# A nanobody against a HicB-like antitoxin

A methionine on a helix, with an aspartate and a tyrosine about one turn away, marks the binding site examined here. The target is a HicB-like antitoxin domain-containing protein from Companilactobacillus, and the binder is a nanobody. All structures and binding outcomes were computed, and none was measured experimentally.

Target sequence: MKLIYPIVITQTADKAVPYLVEIPDFNGKTQGTSIFNAIQMARDYINLKVTDLEDNHKPIPDSNYYLPSINKPDIATLIDVDTTKYSKFE

Starting nanobody: EVQLQESGGGLVQAGGSLRLSCAASGSISGILSMGWYRQAPGKQREVVAVITRSGNTDYVDSVKGRFTISRDNAKNTVYLQMNSLKPEDTAVYYCNVQDVRKDGEHEWGKGTLVTVSS

Here is the predicted structure of the unmutated complex.
């Protein structure tokens, strides 16, 4: 299943949590060690959540193409997710 | 709740190698990443290396080319191969997980001491 969702990445001063990631369509949060890692963590978060929803026969949030409003220097971006590729990396 | 058990720390001379291990047990199905952080005396805990559920890795610049993170999915165990060790690598090394159910909060192991003598 191919899906698109926005995320927000916020840089922090905490060296243990360099980047905080928000995933609004899932009311979810995760972290990243770099911007690249933060994007990968968001993709893994969404894949795991979607797989859990499917396994429990629950509705999956529709794709969302709209970026939320943010304050600089936060980053908002769209994340492409392909649930068929997620199972290949387990 | 995830239980983390580190091993493999110790004393080594500069230029030497160590391999750290961290086994995860308990409620492991929601783990998004496993990794290693370190804390030297008087400093903040900082990332060393992480590996995501999908296998993507990231490293702090100071260890790139010297340290390698890997994961054995069958054992739910992450490894850190540390080569060309320097006195600056001396720290307590903590295993870490991020769990989808914990809103990005870290879950920490007890730590294992790595001492690199000159």

Numbering runs sequentially along each chain, without an antibody scheme. Every swap was made in the binder, and each design was built on the running best and compared with it.

## CDR2, CDR3 and the target's helices and strands

The first design combined S54R in CDR2 with Q98L in CDR3, and predicted affinity increased. Binder S54 had hydrogen-bonded to target D44, whereas arginine lay against D44 and Y86. At binder position 98, leucine gave up glutamine's hydrogen bonds to target T30 and Q31 but stayed against Q31 and M41. Added nonpolar contact may have helped, though neither swap was tested alone. Both entered the running best.

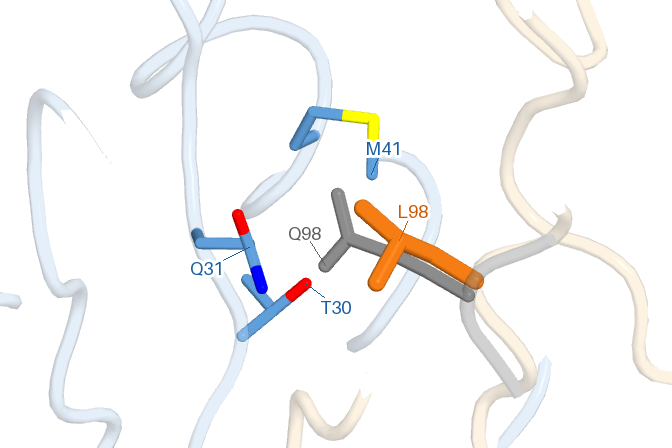
Q98L beside target T30, Q31 and M41, with the old side chain gray, the new one orange and target residues blue. Each close-up shows one of several predicted models, with close polar atoms joined by dashes; the text counts only contacts that most of the models share.

With R53H, computed binding went down sharply. Binder R53 had touched target L48 and F89 and formed a salt bridge with E90, while histidine kept only F89. The shorter, mostly neutral side chain apparently could not span the same surface.

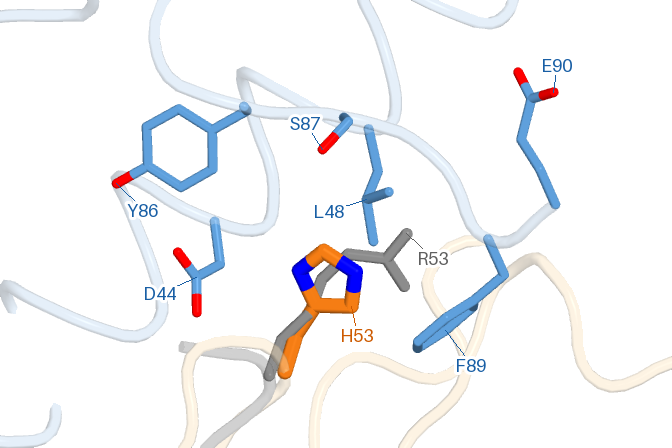
R53H with target L48, F89 and E90.

Pairing R53Q with N56D was predicted to weaken binding. Glutamine met target Y86, K88 and F89, bonding to the F89 backbone, but lost L48 and E90. Binder D56 added a hydrogen bond to target Q40. The new contacts seemingly did not repay the losses.

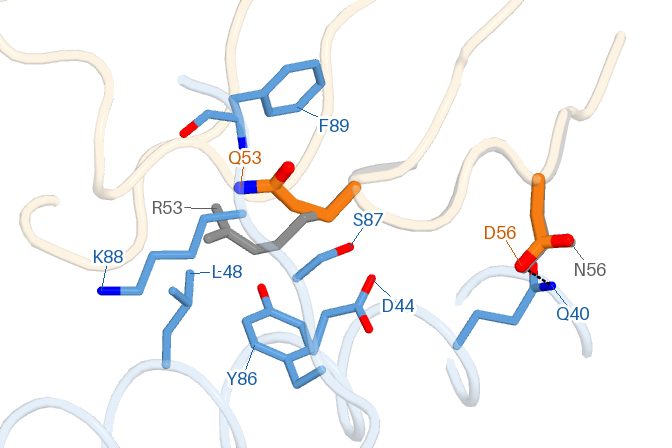
R53Q and N56D with target Q40, L48, Y86 and F89.

The design carrying R54S and H106L underperformed badly in silico. Serine recovered its hydrogen bonds to target D44 but left Y86. In CDR3, leucine still touched target Q31 but lacked histidine's bonds to Q31 and the A16 backbone. The binder's framework also lost backbone hydrogen bonds with target K15 and A16, so the cost could have arisen in several places.

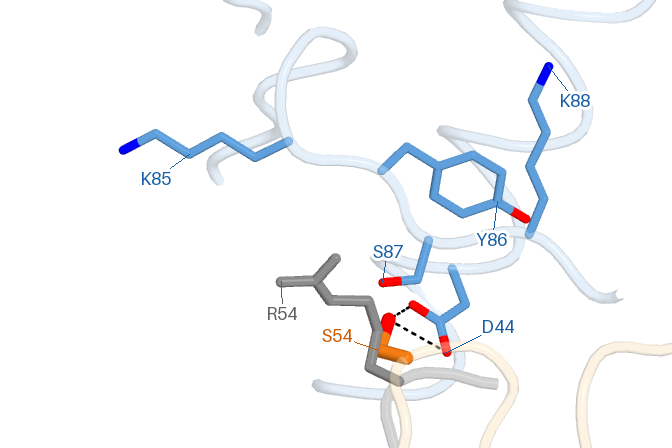
R54S with target D44 and Y86.

G30D and H106P together left predicted affinity about unchanged, and were not kept. Binder position 30, in CDR1, only grazed target L48 with either residue. Proline lost the histidine's hydrogen bonds and most of its contact with target Q31, suggesting that those bonds were dispensable.

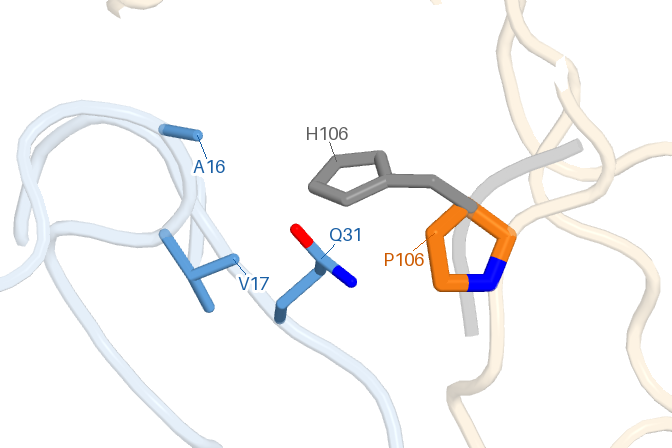
H106P with target A16, V17 and Q31.

S29D with R53K was expected to reduce affinity. Binder position 29 remained at the fringe of target L48. Lysine kept L48 and reached Y86, but lost F89 and the E90 salt bridge. Positive charge alone thus seemed no substitute for arginine, although the added aspartate may have contributed.

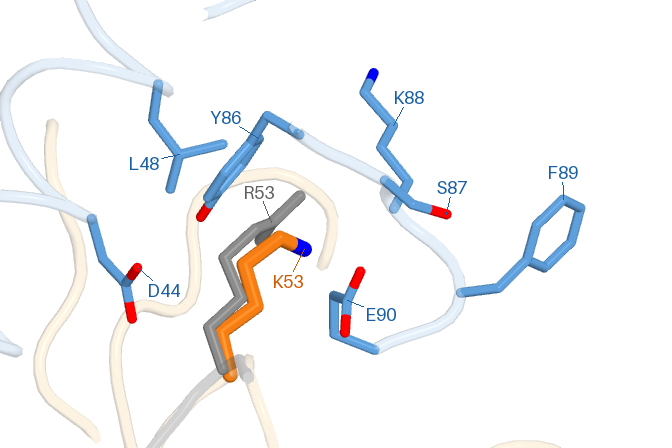
R53K with target L48, Y86, F89 and E90.

## CDR1 and CDR3 around target M41 and Y45

The single swap L32A was predicted to strengthen binding. Leucine had pressed against target M41, D44, Y45 and L48, whereas alanine only brushed the last three. Elsewhere, binder Y37 gained a hydrogen bond to target Q31, binder V47 met P18, and binder V50 shifted from T33 to M41. Removing bulk may have let the nanobody settle differently against the helix. This design became the running best.

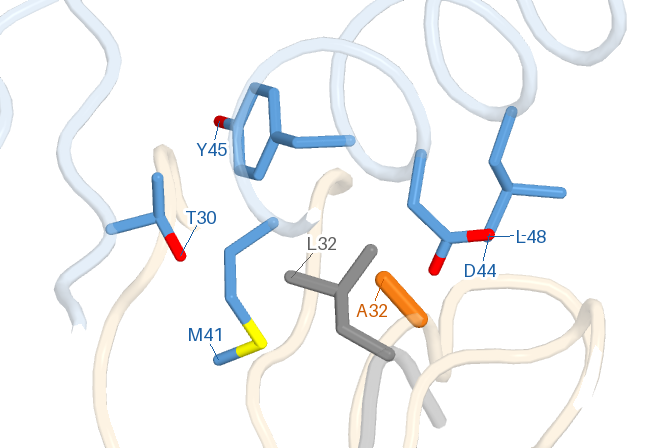
L32A with target M41, D44, Y45 and L48.

Predicted affinity decreased steeply with N56S and G104I. Serine gained a hydrogen bond to target Q40. The backbone of binder G104 had bonded to target Y45, and isoleucine lost that link, lying against K29 and T30 instead. The backbone bond from binder R53 to target D44 also disappeared.

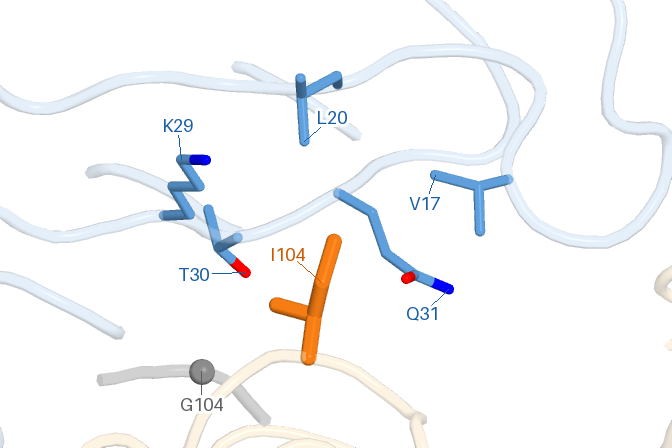
G104I with target K29, T30 and Q31, the old binder laid onto the new pose.

G104V alone also underperformed in silico. Valine found no lasting target contact, and its neighbor D103 lost target N27 and a backbone bond with K29. Glycine can adopt backbone angles that other residues resist, which may be what this stretch of CDR3 needed.

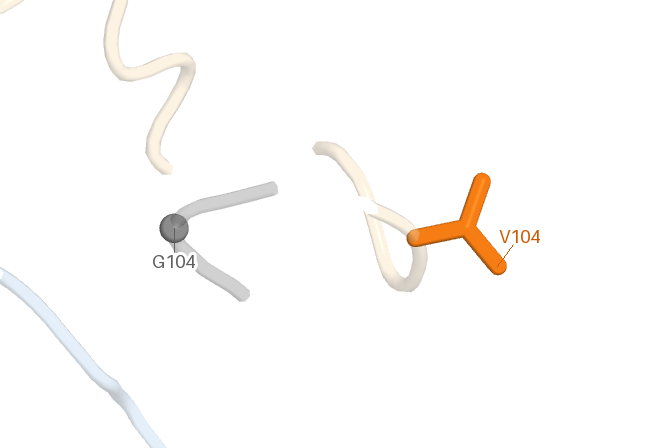
G104V, with the old binder laid onto the new pose and no target residue close enough to draw.

When S33Y was combined with G104R, computed binding went down. Tyrosine kept serine's contact with target M41 and added a hydrogen bond to Q31. Arginine made no stable contact, and the bond to target Y45 vanished again. This fitted a preference for glycine, but left the tyrosine's own effect unknown.

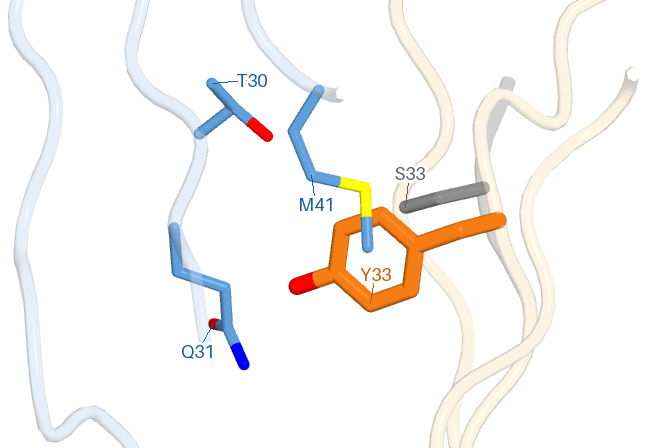
S33Y with target T30, Q31 and M41.

A32L with R53F was expected to reduce affinity greatly. Leucine regained its old helix contacts, while the binder's Y37 lost target Q31 and its V50 lost M41. Phenylalanine touched target D44, L48, Y86, K88 and F89, but without the D44 backbone bond or the E90 salt bridge. Undoing L32A probably explained part of the decline.

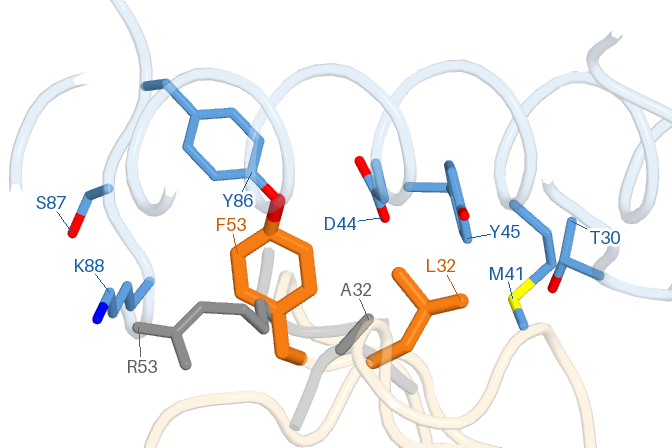
R53F and A32L with target M41, D44, Y45 and Y86.

L98E was predicted to weaken binding severely. Glutamate kept leucine's contact with target T30 and even added a hydrogen bond, but the binder's CDR2 lost contacts with target M41, D44 and E90. Burying a charge near the methionine likely cost more than the bond returned.

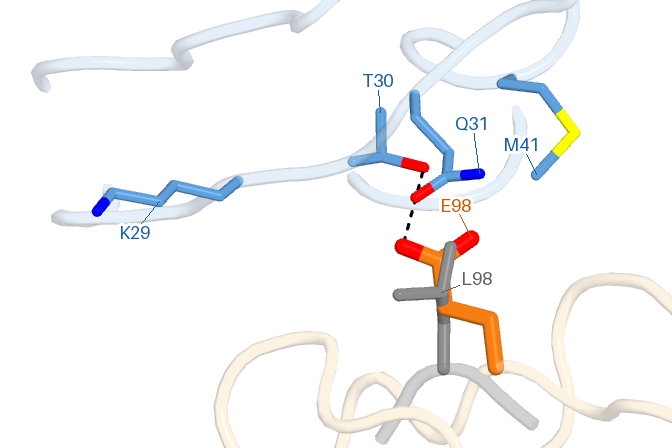
L98E with target T30, Q31 and M41.

## CDR2 along target D44, and the flanking loops

The design with I28T and T52S outperformed the running best in silico and replaced it. Binder position 28 had no persistent target contact before or after, and serine touched target M41 and D44 as threonine had. Binder V50 regained target T33, and the backbone of binder R54 bonded to D44. A smaller residue may have eased CDR2 against the helix, but the two swaps were never separated.

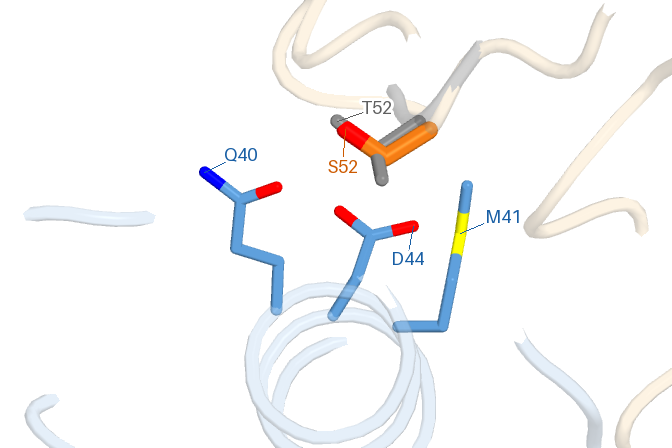
T52S with target Q40, M41 and D44.

Predicted affinity decreased with I51V and R53V. Binder position 51 only skimmed target M41 either way. Arginine, now without its salt bridge, had touched target L48 and Y86 and bonded to D44 through its backbone. Valine merely grazed D44 and was probably too short to cover this patch.

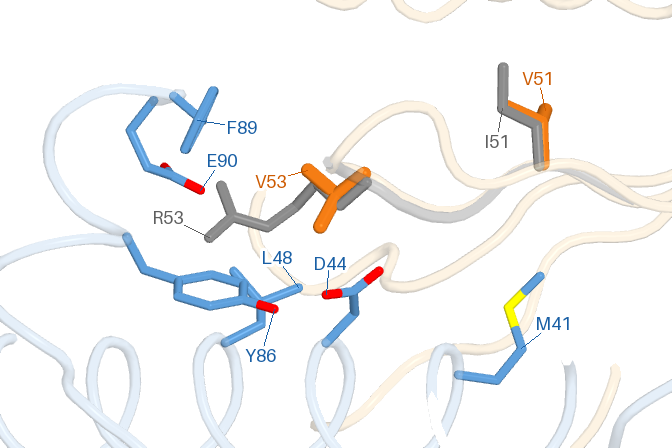
R53V and I51V with target M41, D44, L48 and Y86.

R53Y made little difference to computed binding and was set aside. Tyrosine kept the backbone bond to target D44 and the contact with L48, exchanging Y86 for K88. Positive charge therefore appeared unnecessary in this design, perhaps because another long side chain preserved the same footing.

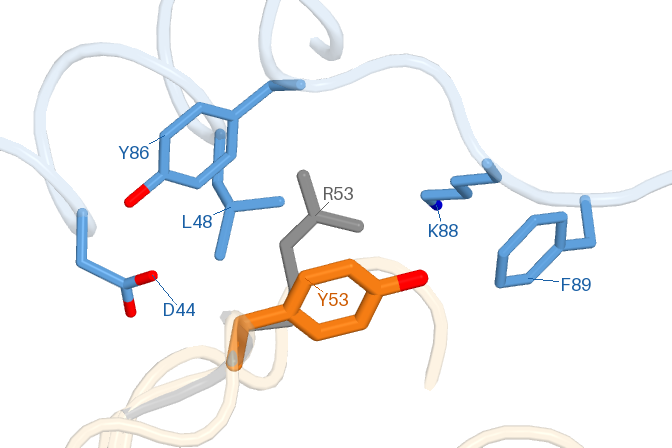
R53Y with target D44, L48, Y86 and K88.

V50S with R101H underperformed in silico. Valine had rested on target T33 and M41, while serine made only faint contact with N37 and M41. Histidine kept arginine's contact with target D52 and added a hydrogen bond. Lost nonpolar packing was a plausible cause, though removing a positive charge near the aspartate could also have mattered.

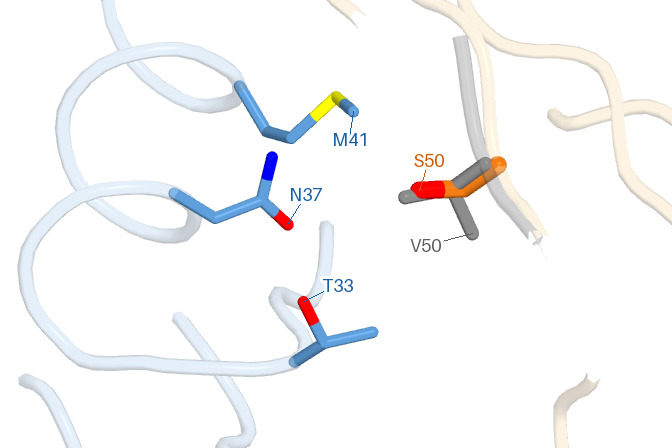
V50S with target T33, N37 and M41.

The CDR1 pair G30S and I31R was predicted to weaken binding. Both positions stayed in marginal contact with target L48, and binder R53 lost target Y86. These small changes offered no clear explanation.

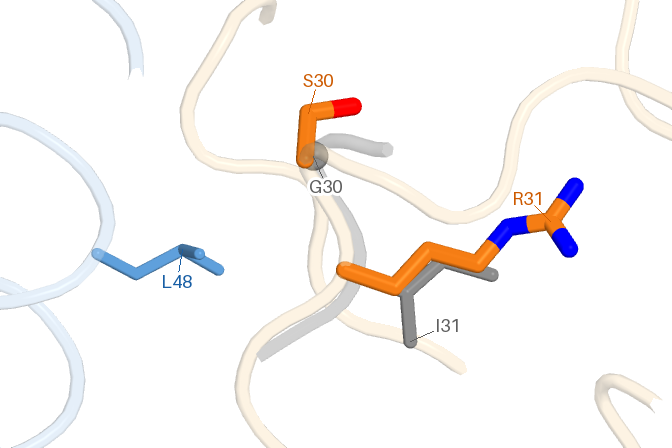
G30S and I31R with target L48.

Computed binding held roughly level with R54P and D103N, which were not adopted. Proline lost arginine's backbone bond to target D44 but lay against D44, Y86 and F89. Asparagine left target N27 while keeping the backbone bond with K29. Neither original charge looked essential.

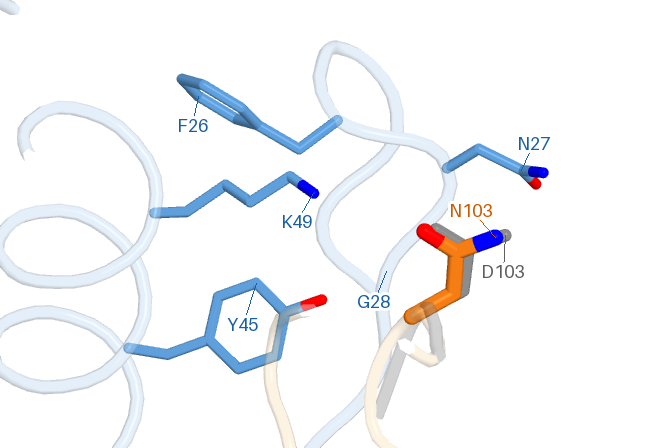
D103N with target N27, Y45 and K49.

G30Y with R54Q likewise left predicted affinity about where it was, so the running best stood. Where glycine had only skirted target L48, tyrosine reached L48, D52 and D55, hydrogen-bonding to D55. Glutamine retained target Y86 and the backbone bond to D44 but lost F89. The effects may have been small or may have cancelled.

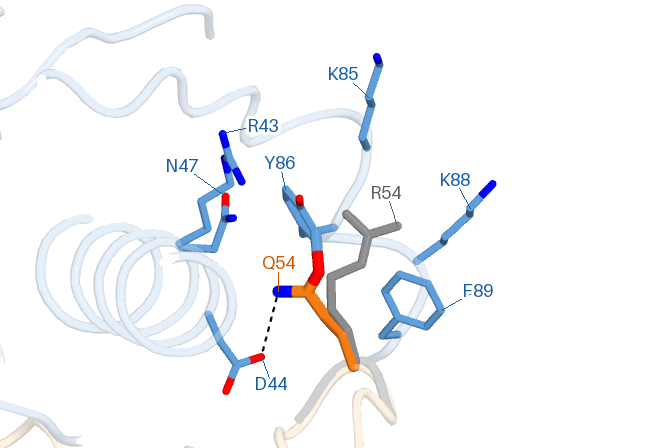
R54Q with target D44, Y86 and F89.

## The interface as a whole

The best design overall carried I28T, L32A, T52S, S54R and Q98L. Its predicted affinity was far higher than that of the starting nanobody, and its interface was modelled with confidence.

Final nanobody: EVQLQESGGGLVQAGGSLRLSCAASGSTSGIASMGWYRQAPGKQREVVAVISRRGNTDYVDSVKGRFTISRDNAKNTVYLQMNSLKPEDTAVYYCNVLDVRKDGEHEWGKGTLVTVSS

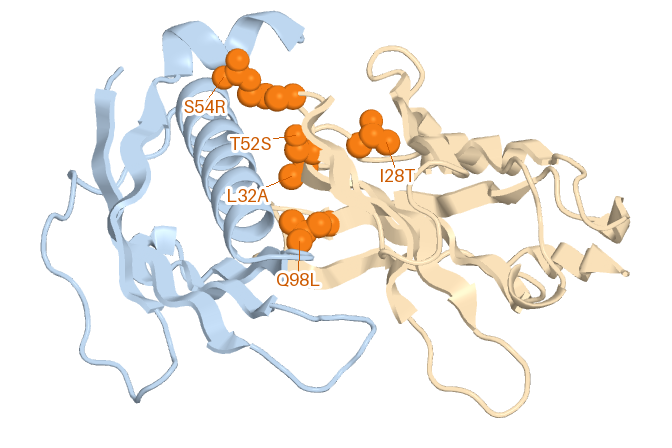
The final complex, with the target pale blue, the binder pale orange and side chains that differ from the start as orange spheres.

The predictions favored compact side chains against the target's M41 helix: alanine at binder position 32 and, with less direct evidence, valine at 50 and serine at 52. At binder position 98, beside target T30 and Y45, they favored nonpolar leucine.

Binder positions 53 and 54 held target D44 through their backbones and covered L48, Y86 and F89. Arginine or tyrosine suited 53. Position 54 appeared more tolerant, with arginine, proline and glutamine all touching target Y86 in designs of similar predicted affinity.

In CDR3, the models favored glycine at 104, bonded to target Y45, with binder V100 against Y45, L48 and K49 and the backbone of binder D103 paired with target K29. The binder's framework residues Y37, E46 and V47 extended the interface over the target's K15 to P18 loop.

The predictions argued against leucine at binder position 32, histidine or a short side chain at 53, a negative charge at 98, and bulk at 104. Extra contacts or hydrogen bonds were not in themselves a reliable sign of stronger predicted binding.